Engineering an antibody Fv against Arabidopsis cyclin-dependent kinases regulatory subunit 2

An arginine in a surface loop is the most distinctive residue of this site on cyclin-dependent kinases regulatory subunit 2 from Arabidopsis thaliana. The starting antibody Fv surrounds it with three aromatic and three acidic side chains. All structures and binding effects described here are inferred by computation, not observed in experiments.

Target sequence: MGQIQYSDKYFDDTFEYRHVVLPPEVAKLLPKNRILSESEWRAIGVQQSRGWVHYAIHRPEPHIMLFRRPLNYQQEHQAQIAK

Starting design: VH: EVQLVESGGGLVQPGGSLRLSCAASGFSFRYFFMNWVRQAPGKGLEWVGEIYSKSENYTTHYAESVKGRFTISRDDSKNSLYLQMNSLKTEDTAVYYCARKPFPTVDEDDEEDRIDPWGQGTTVTVSS VL: DIVMTQTPLSLSVTPGQPASISCKSSQSYLPYIANLFLNWVLQKPGQSPQRLIYEASNRDSGVPDRFSGSGSGTDFTLKISRVEAEDVGVYYCMQNLNGFTFGQGTKLEIK

This is the structural model for those sequences.
């Protein structure tokens, strides 16, 4: 069985991004043409920390899931720990 | 340090109501799914229910034994989880624990999301 | 609805001897999903539950290497290579894919 692959992070001014590549046996669990909720993508075995959002569908290769997380997430997390 | 502290347990008559609280500290409470688990005297652990984060619209799920009688809620501004228990029965007598759902993660900088914190429990006794 | 079935429900073990606890799930997920959400939890007398093993085989921080988890799919095993007095308590397998589903518990005693 193939493994779920996690890309390096990439960034714009607002978000950090990652794409996640599903092997065929996991990709069969994806609903067609629908963004997954956090609980749904965790249930198919995608292993990501808090704050990631499945924000878009990559139509040419739907087994590639597109995720993003706000850049201020790290600042907010650090502030909460420090309190 | 990550901590969960339950409170609000006590003695109540059958048919009564009680509200439990769980105070969370040391982590970003608002991002996590939270659970209530109970343990009757001399018995095993029994899941009571779960509440999701705001991003999941605070969706709740309950064990069949408590549906319609118990309500889970949270206040992210107070880092607090709640369990409202109505129409209490003697079989609801238990120690009640709050627990955070750990998230499996490949993110090395967020390993704390994998931690499995439990509170110390609060005792609810339902008797005449 | 998932049922987690543990065997045995009770163990009495001489110190230094091995112990083994079986957990069977009523639901068959893809093995990697089942493993990702399979945990072993110990409750020592008078204490809150504490996780020993996560993702079927990974020891939590501070758990001695005499504890090991194995298995896949629907069949999982917790082994203690040499039981010590501090190991007494009730051991639960637990699935946390959706909520928490516990096995019945296995009480470990020293004889």

The prefixes H: and L: mark the antibody's heavy and light chains, and residues without a prefix belong to the target. Numbering is sequential along each chain and follows no antibody convention.

The arginine is Arg50. CDR-H3 runs along the segment from Gln47 to Arg50, CDR-H2 meets Ser37 to Ser39, CDR-H1 reaches the helix bearing Glu76 and His77, and CDR-L1 covers the region around Ile44. Each variant is made from, and compared with, the best design so far, called the template.

Variant 1. H:T105S, in CDR-H3, reduces predicted binding. Like threonine, serine lies against Gln48 and Ser49 and hydrogen-bonds to the Ser49 backbone, but it misses the bond to that residue's side chain. Threonine's methyl group may help orient the hydroxyl. The starting design remains the template.

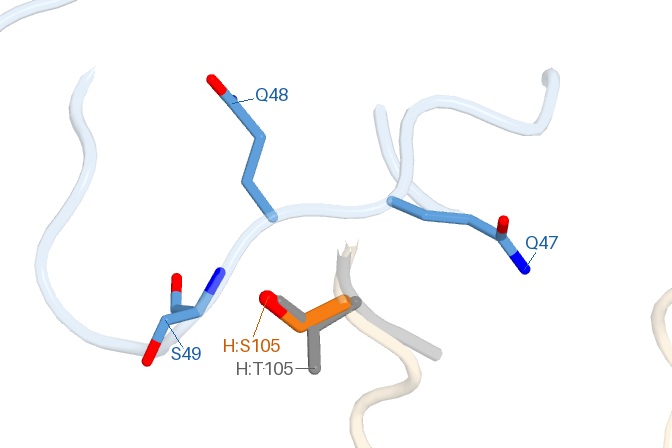
H:T105S beside Gln47, Gln48 and Ser49, with the old side chain in gray, the new one in orange and target residues in blue. Each close-up shows one of several predicted models, with close polar atoms joined by dashes; some don't hold up in repeat predictions, and the text doesn't count them.

Variant 2. With L:F37E, in CDR-L1, predicted binding is much weaker. The phenylalanine only grazes Arg42, and glutamate makes no lasting target contact. So small a direct loss hardly explains the result; the ring may support neighboring loops in a spot that tolerates charge poorly. The change is discarded.

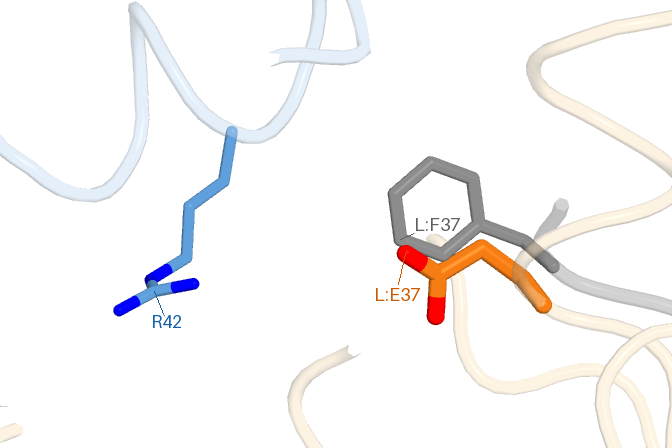
L:F37E with the target's Arg42.

Variant 3. H:P104S, in CDR-H3, is expected to help. Serine preserves proline's contact with Gln47 and its main-chain hydrogen bond with Gln48, while adding a hydrogen bond to Gln47. Nearby, H:Asp107 gains a salt bridge with Lys9. Either the new bonds or release from proline's rigid ring could account for the gain. This variant becomes the template.

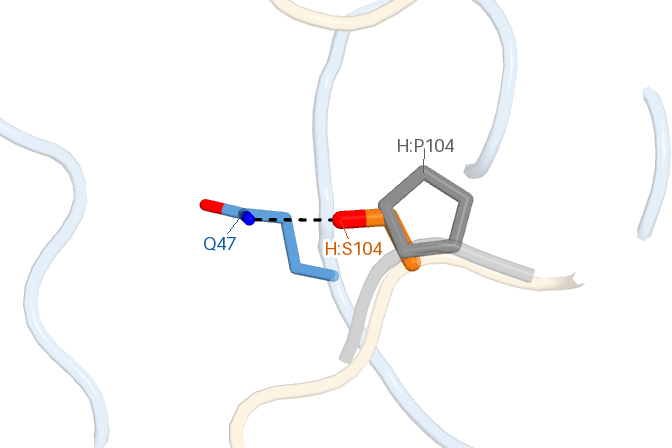
H:P104S next to the target's Gln47.

Variant 4. H:Y52T, in CDR-H2, leaves predicted binding essentially unchanged. Tyrosine rests against Ser39, whereas the shorter threonine has no stable contact with the target. The ring appears dispensable, although new contacts from CDR-H1 to Arg50 and His77 may offset its loss. The template keeps tyrosine.

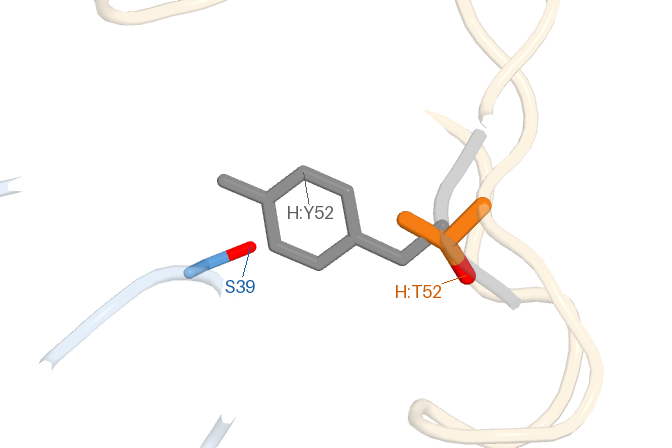
H:Y52T with the target's Ser39.

Variant 5. The pair H:E56F, in CDR-H2, and L:I33L, in CDR-L1, badly underperforms in silico. In the template, H:Glu56 hydrogen-bonds to Ser37, Ser39 and the backbone of Glu38 and Ser39, while L:Ile33 touches Ile44. The variant cannot be placed reliably on the target, so its contacts are unknown. Phenylalanine's inability to make those bonds is a plausible cause, but the two changes cannot be separated. Neither is kept.

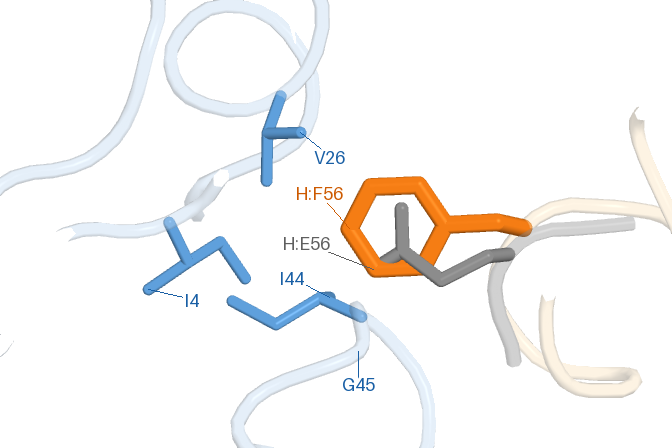
H:E56F, with the old binder superimposed on the new pose and the target's Ile4, Val26, Ile44 and Gly45 drawn.

Variant 6. The CDR-H3 variant H:D113Q is predicted to bind far more weakly. Aspartate forms a salt bridge with Arg50 and a hydrogen bond to its backbone. Glutamine retains the backbone bond and adds one to Tyr73, but its neutral amide cannot form the bridge. Charge pairing seems to be worth more here than an extra hydrogen bond, and aspartate stays.

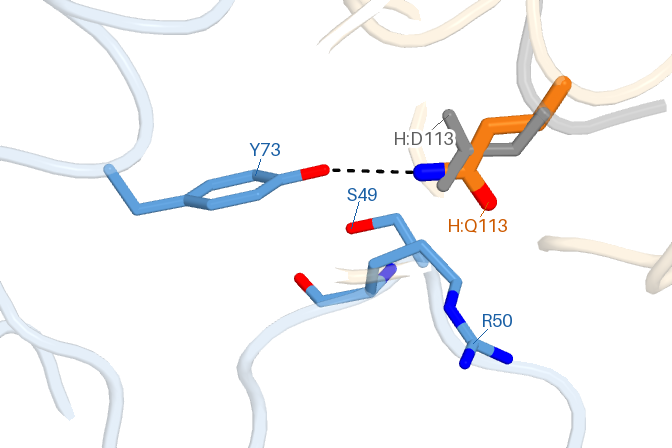
H:D113Q with the target's Ser49, Arg50 and Tyr73.

Variant 7. H:F33K, in CDR-H1, is expected to hurt. A ring lying against Glu38 and Ser39 gives way to a lysine that hydrogen-bonds to Ser39 but forms no salt bridge with Glu38. That bond probably does not repay the lost packing and the cost of stripping water from a charge. The template is unchanged.

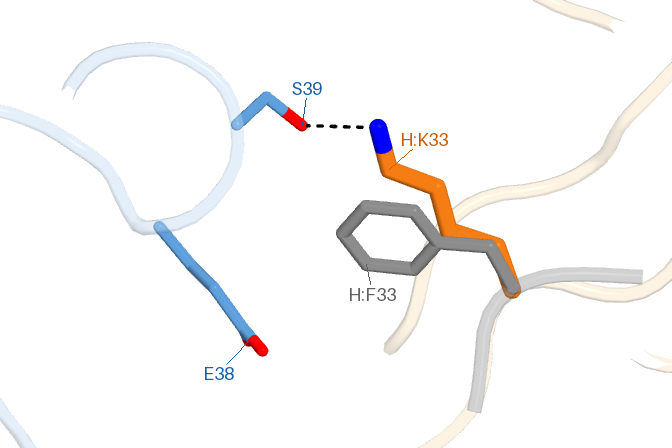
H:F33K beside the target's Glu38 and Ser39.

Variant 8. Predicted binding is sharply reduced by H:E112N, in CDR-H3. Glutamate pairs with Arg50 and hydrogen-bonds to His77. The shorter, neutral asparagine does neither and merely brushes Ile81. This position likely needs glutamate's reach, its charge or both, and the change is dropped.

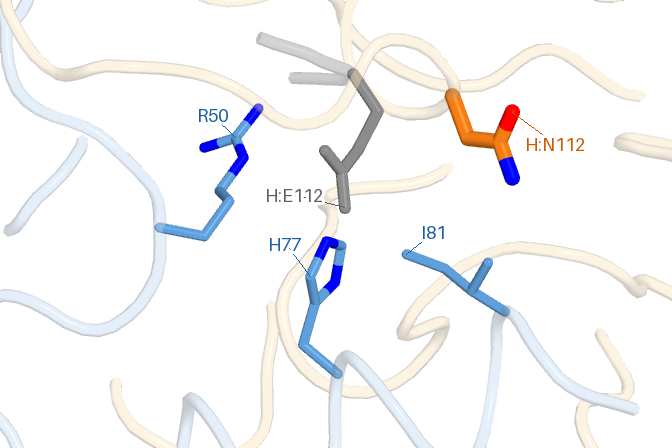
H:E112N with the target's Arg50, His77 and Ile81.

Variant 9. Combining H:S28T, in CDR-H1, with H:S104G, in CDR-H3, makes no clear difference to predicted binding. Threonine maintains the hydrogen bond to His77 and adds contact with Glu76. Glycine keeps the main-chain bond with Gln48 but gives up the Gln47 contacts. The effects may cancel, or the benefit in variant 3 may have come mainly from removing proline. Both serines remain.

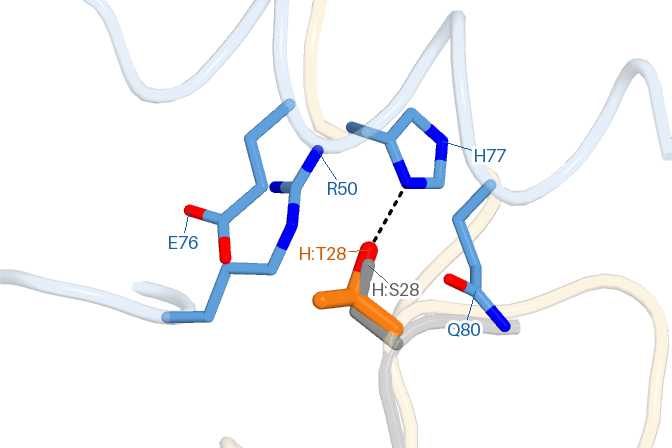
H:S28T with the target's Arg50, Glu76, His77 and Gln80.

Variant 10. Together, H:S28N and H:E56D perform about as well as the template in silico. Asparagine trades the His77 hydrogen bond for contact with Gln80. Aspartate reproduces glutamate's hydrogen bonds along Ser37 to Ser39, although its packing narrows to Ser39. A neutral pair need not mean two neutral changes, since one can mask the other. Neither is adopted from this variant.

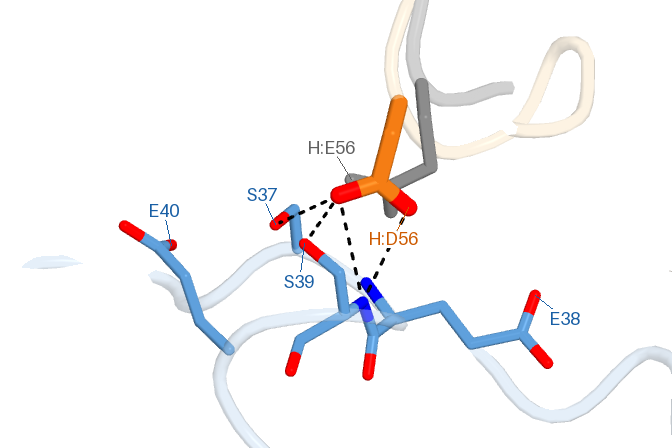
H:E56D beside the target's Ser37, Glu38, Ser39 and Glu40.

Variant 11. With L:L36Q, in CDR-L1, the Fv is predicted to bind more weakly. Leucine fits against Gly45 and Gln47; glutamine still touches Gln47 but meets Gly45 through a hydrogen bond to its backbone. H:Ser104 also loses its bond to Gln47. A nonpolar side chain seems to suit this patch better, and leucine is retained.

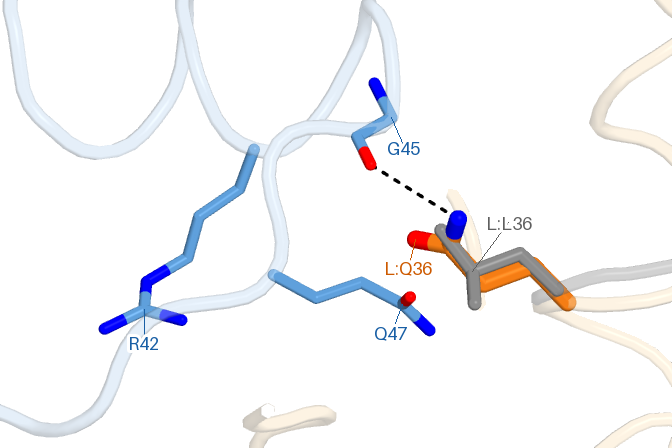
L:L36Q with the target's Arg42, Gly45 and Gln47.

Variant 12. H:T105S, now made next to H:Ser104, greatly reduces predicted binding. As in variant 1, the bond to the Ser49 side chain disappears while the backbone bond and packing survive. The bond from H:Ser104 to Gln47 is lost too. Without the adjacent proline, the loop may depend more on threonine's branching to hold its shape. Threonine stays.

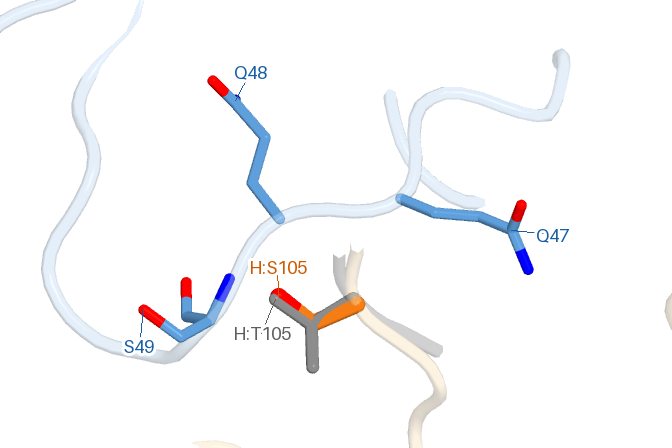
H:T105S with the target's Gln47, Gln48 and Ser49.

Variant 13. H:D116M, in CDR-H3, and L:F37Y, in CDR-L1, jointly improve predicted binding. Where phenylalanine only skims Arg42 and Ala43, tyrosine hydrogen-bonds to the Arg42 backbone. Neither aspartate nor methionine at H:116 makes a persistent target contact, so any effect there is probably indirect. Keeping the ring while adding a hydroxyl is an explanation consistent with variant 2, but neither change is tested alone. Both enter the template.

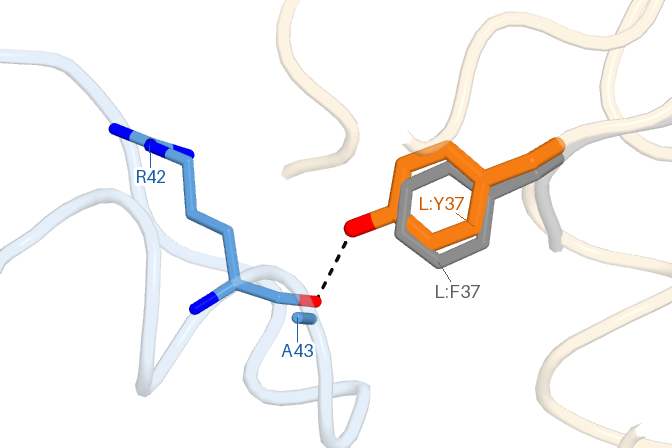
L:F37Y beside the target's Arg42 and Ala43.

Variant 14. H:E56D on its own outperforms the template in silico. Aspartate holds the same hydrogen bonds as glutamate and remains near the negative charge of Glu38, while its packing moves from Ser37 and Glu38 to Ser39. H:Ser55 now rests against Glu38. Carboxylates suit the exposed backbone amides at the start of a helix, and the shorter one may draw CDR-H2 closer. In variant 10, H:S28N or the different template may have hidden this benefit. The change is kept.

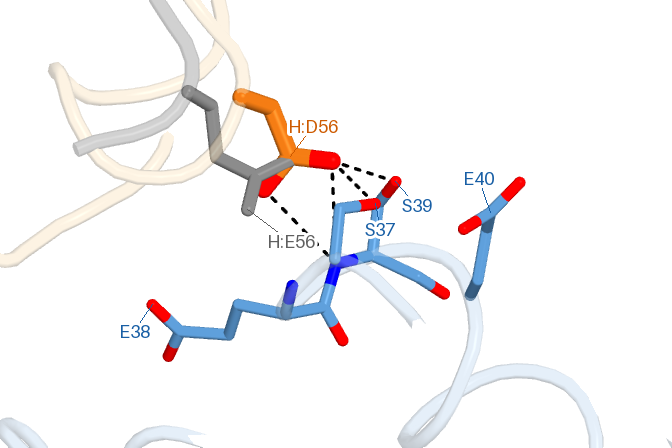
H:E56D with the target's Ser37, Glu38, Ser39 and Glu40.

Variant 14 is the best design overall. It carries H:E56D, H:P104S, H:D116M and L:F37Y, and it is predicted to bind much more tightly than the starting Fv, with a confidently modelled interface.

Final design: VH: EVQLVESGGGLVQPGGSLRLSCAASGFSFRYFFMNWVRQAPGKGLEWVGEIYSKSDNYTTHYAESVKGRFTISRDDSKNSLYLQMNSLKTEDTAVYYCARKPFSTVDEDDEEDRIMPWGQGTTVTVSS VL: DIVMTQTPLSLSVTPGQPASISCKSSQSYLPYIANLYLNWVLQKPGQSPQRLIYEASNRDSGVPDRFSGSGSGTDFTLKISRVEAEDVGVYYCMQNLNGFTFGQGTKLEIK

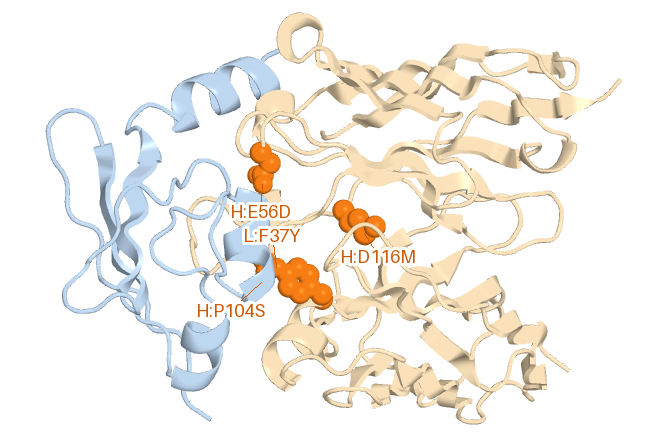
The whole final complex, with the target in pale blue, the binder in pale orange and side chains that differ from the start as orange spheres.

For this target, the predictions favor an acidic CDR-H3 around Arg50, supported by the rings of H:Tyr31, H:Phe32 and H:Phe103. In the final model, H:Asp110 and H:Asp113 pair with the arginine, while H:Glu112 engages His77. Along Gln47 to Ser49, they favor serine over proline at H:104 and threonine over serine at H:105. At Ser37 to Ser39, the preferred partners are a carboxylate at H:56, best as aspartate, and a ring at H:33, whereas H:52 tolerates a smaller residue. On the light chain, the models prefer nonpolar leucine at L:36 and an aromatic residue at L:37, with tyrosine tested only alongside H:Met116. The changes expected to hurt, and so to avoid, are neutral amides at H:112 or H:113, shortening H:Thr105, making L:Leu36 polar, and replacing the rings at H:33 or L:37 with charged side chains.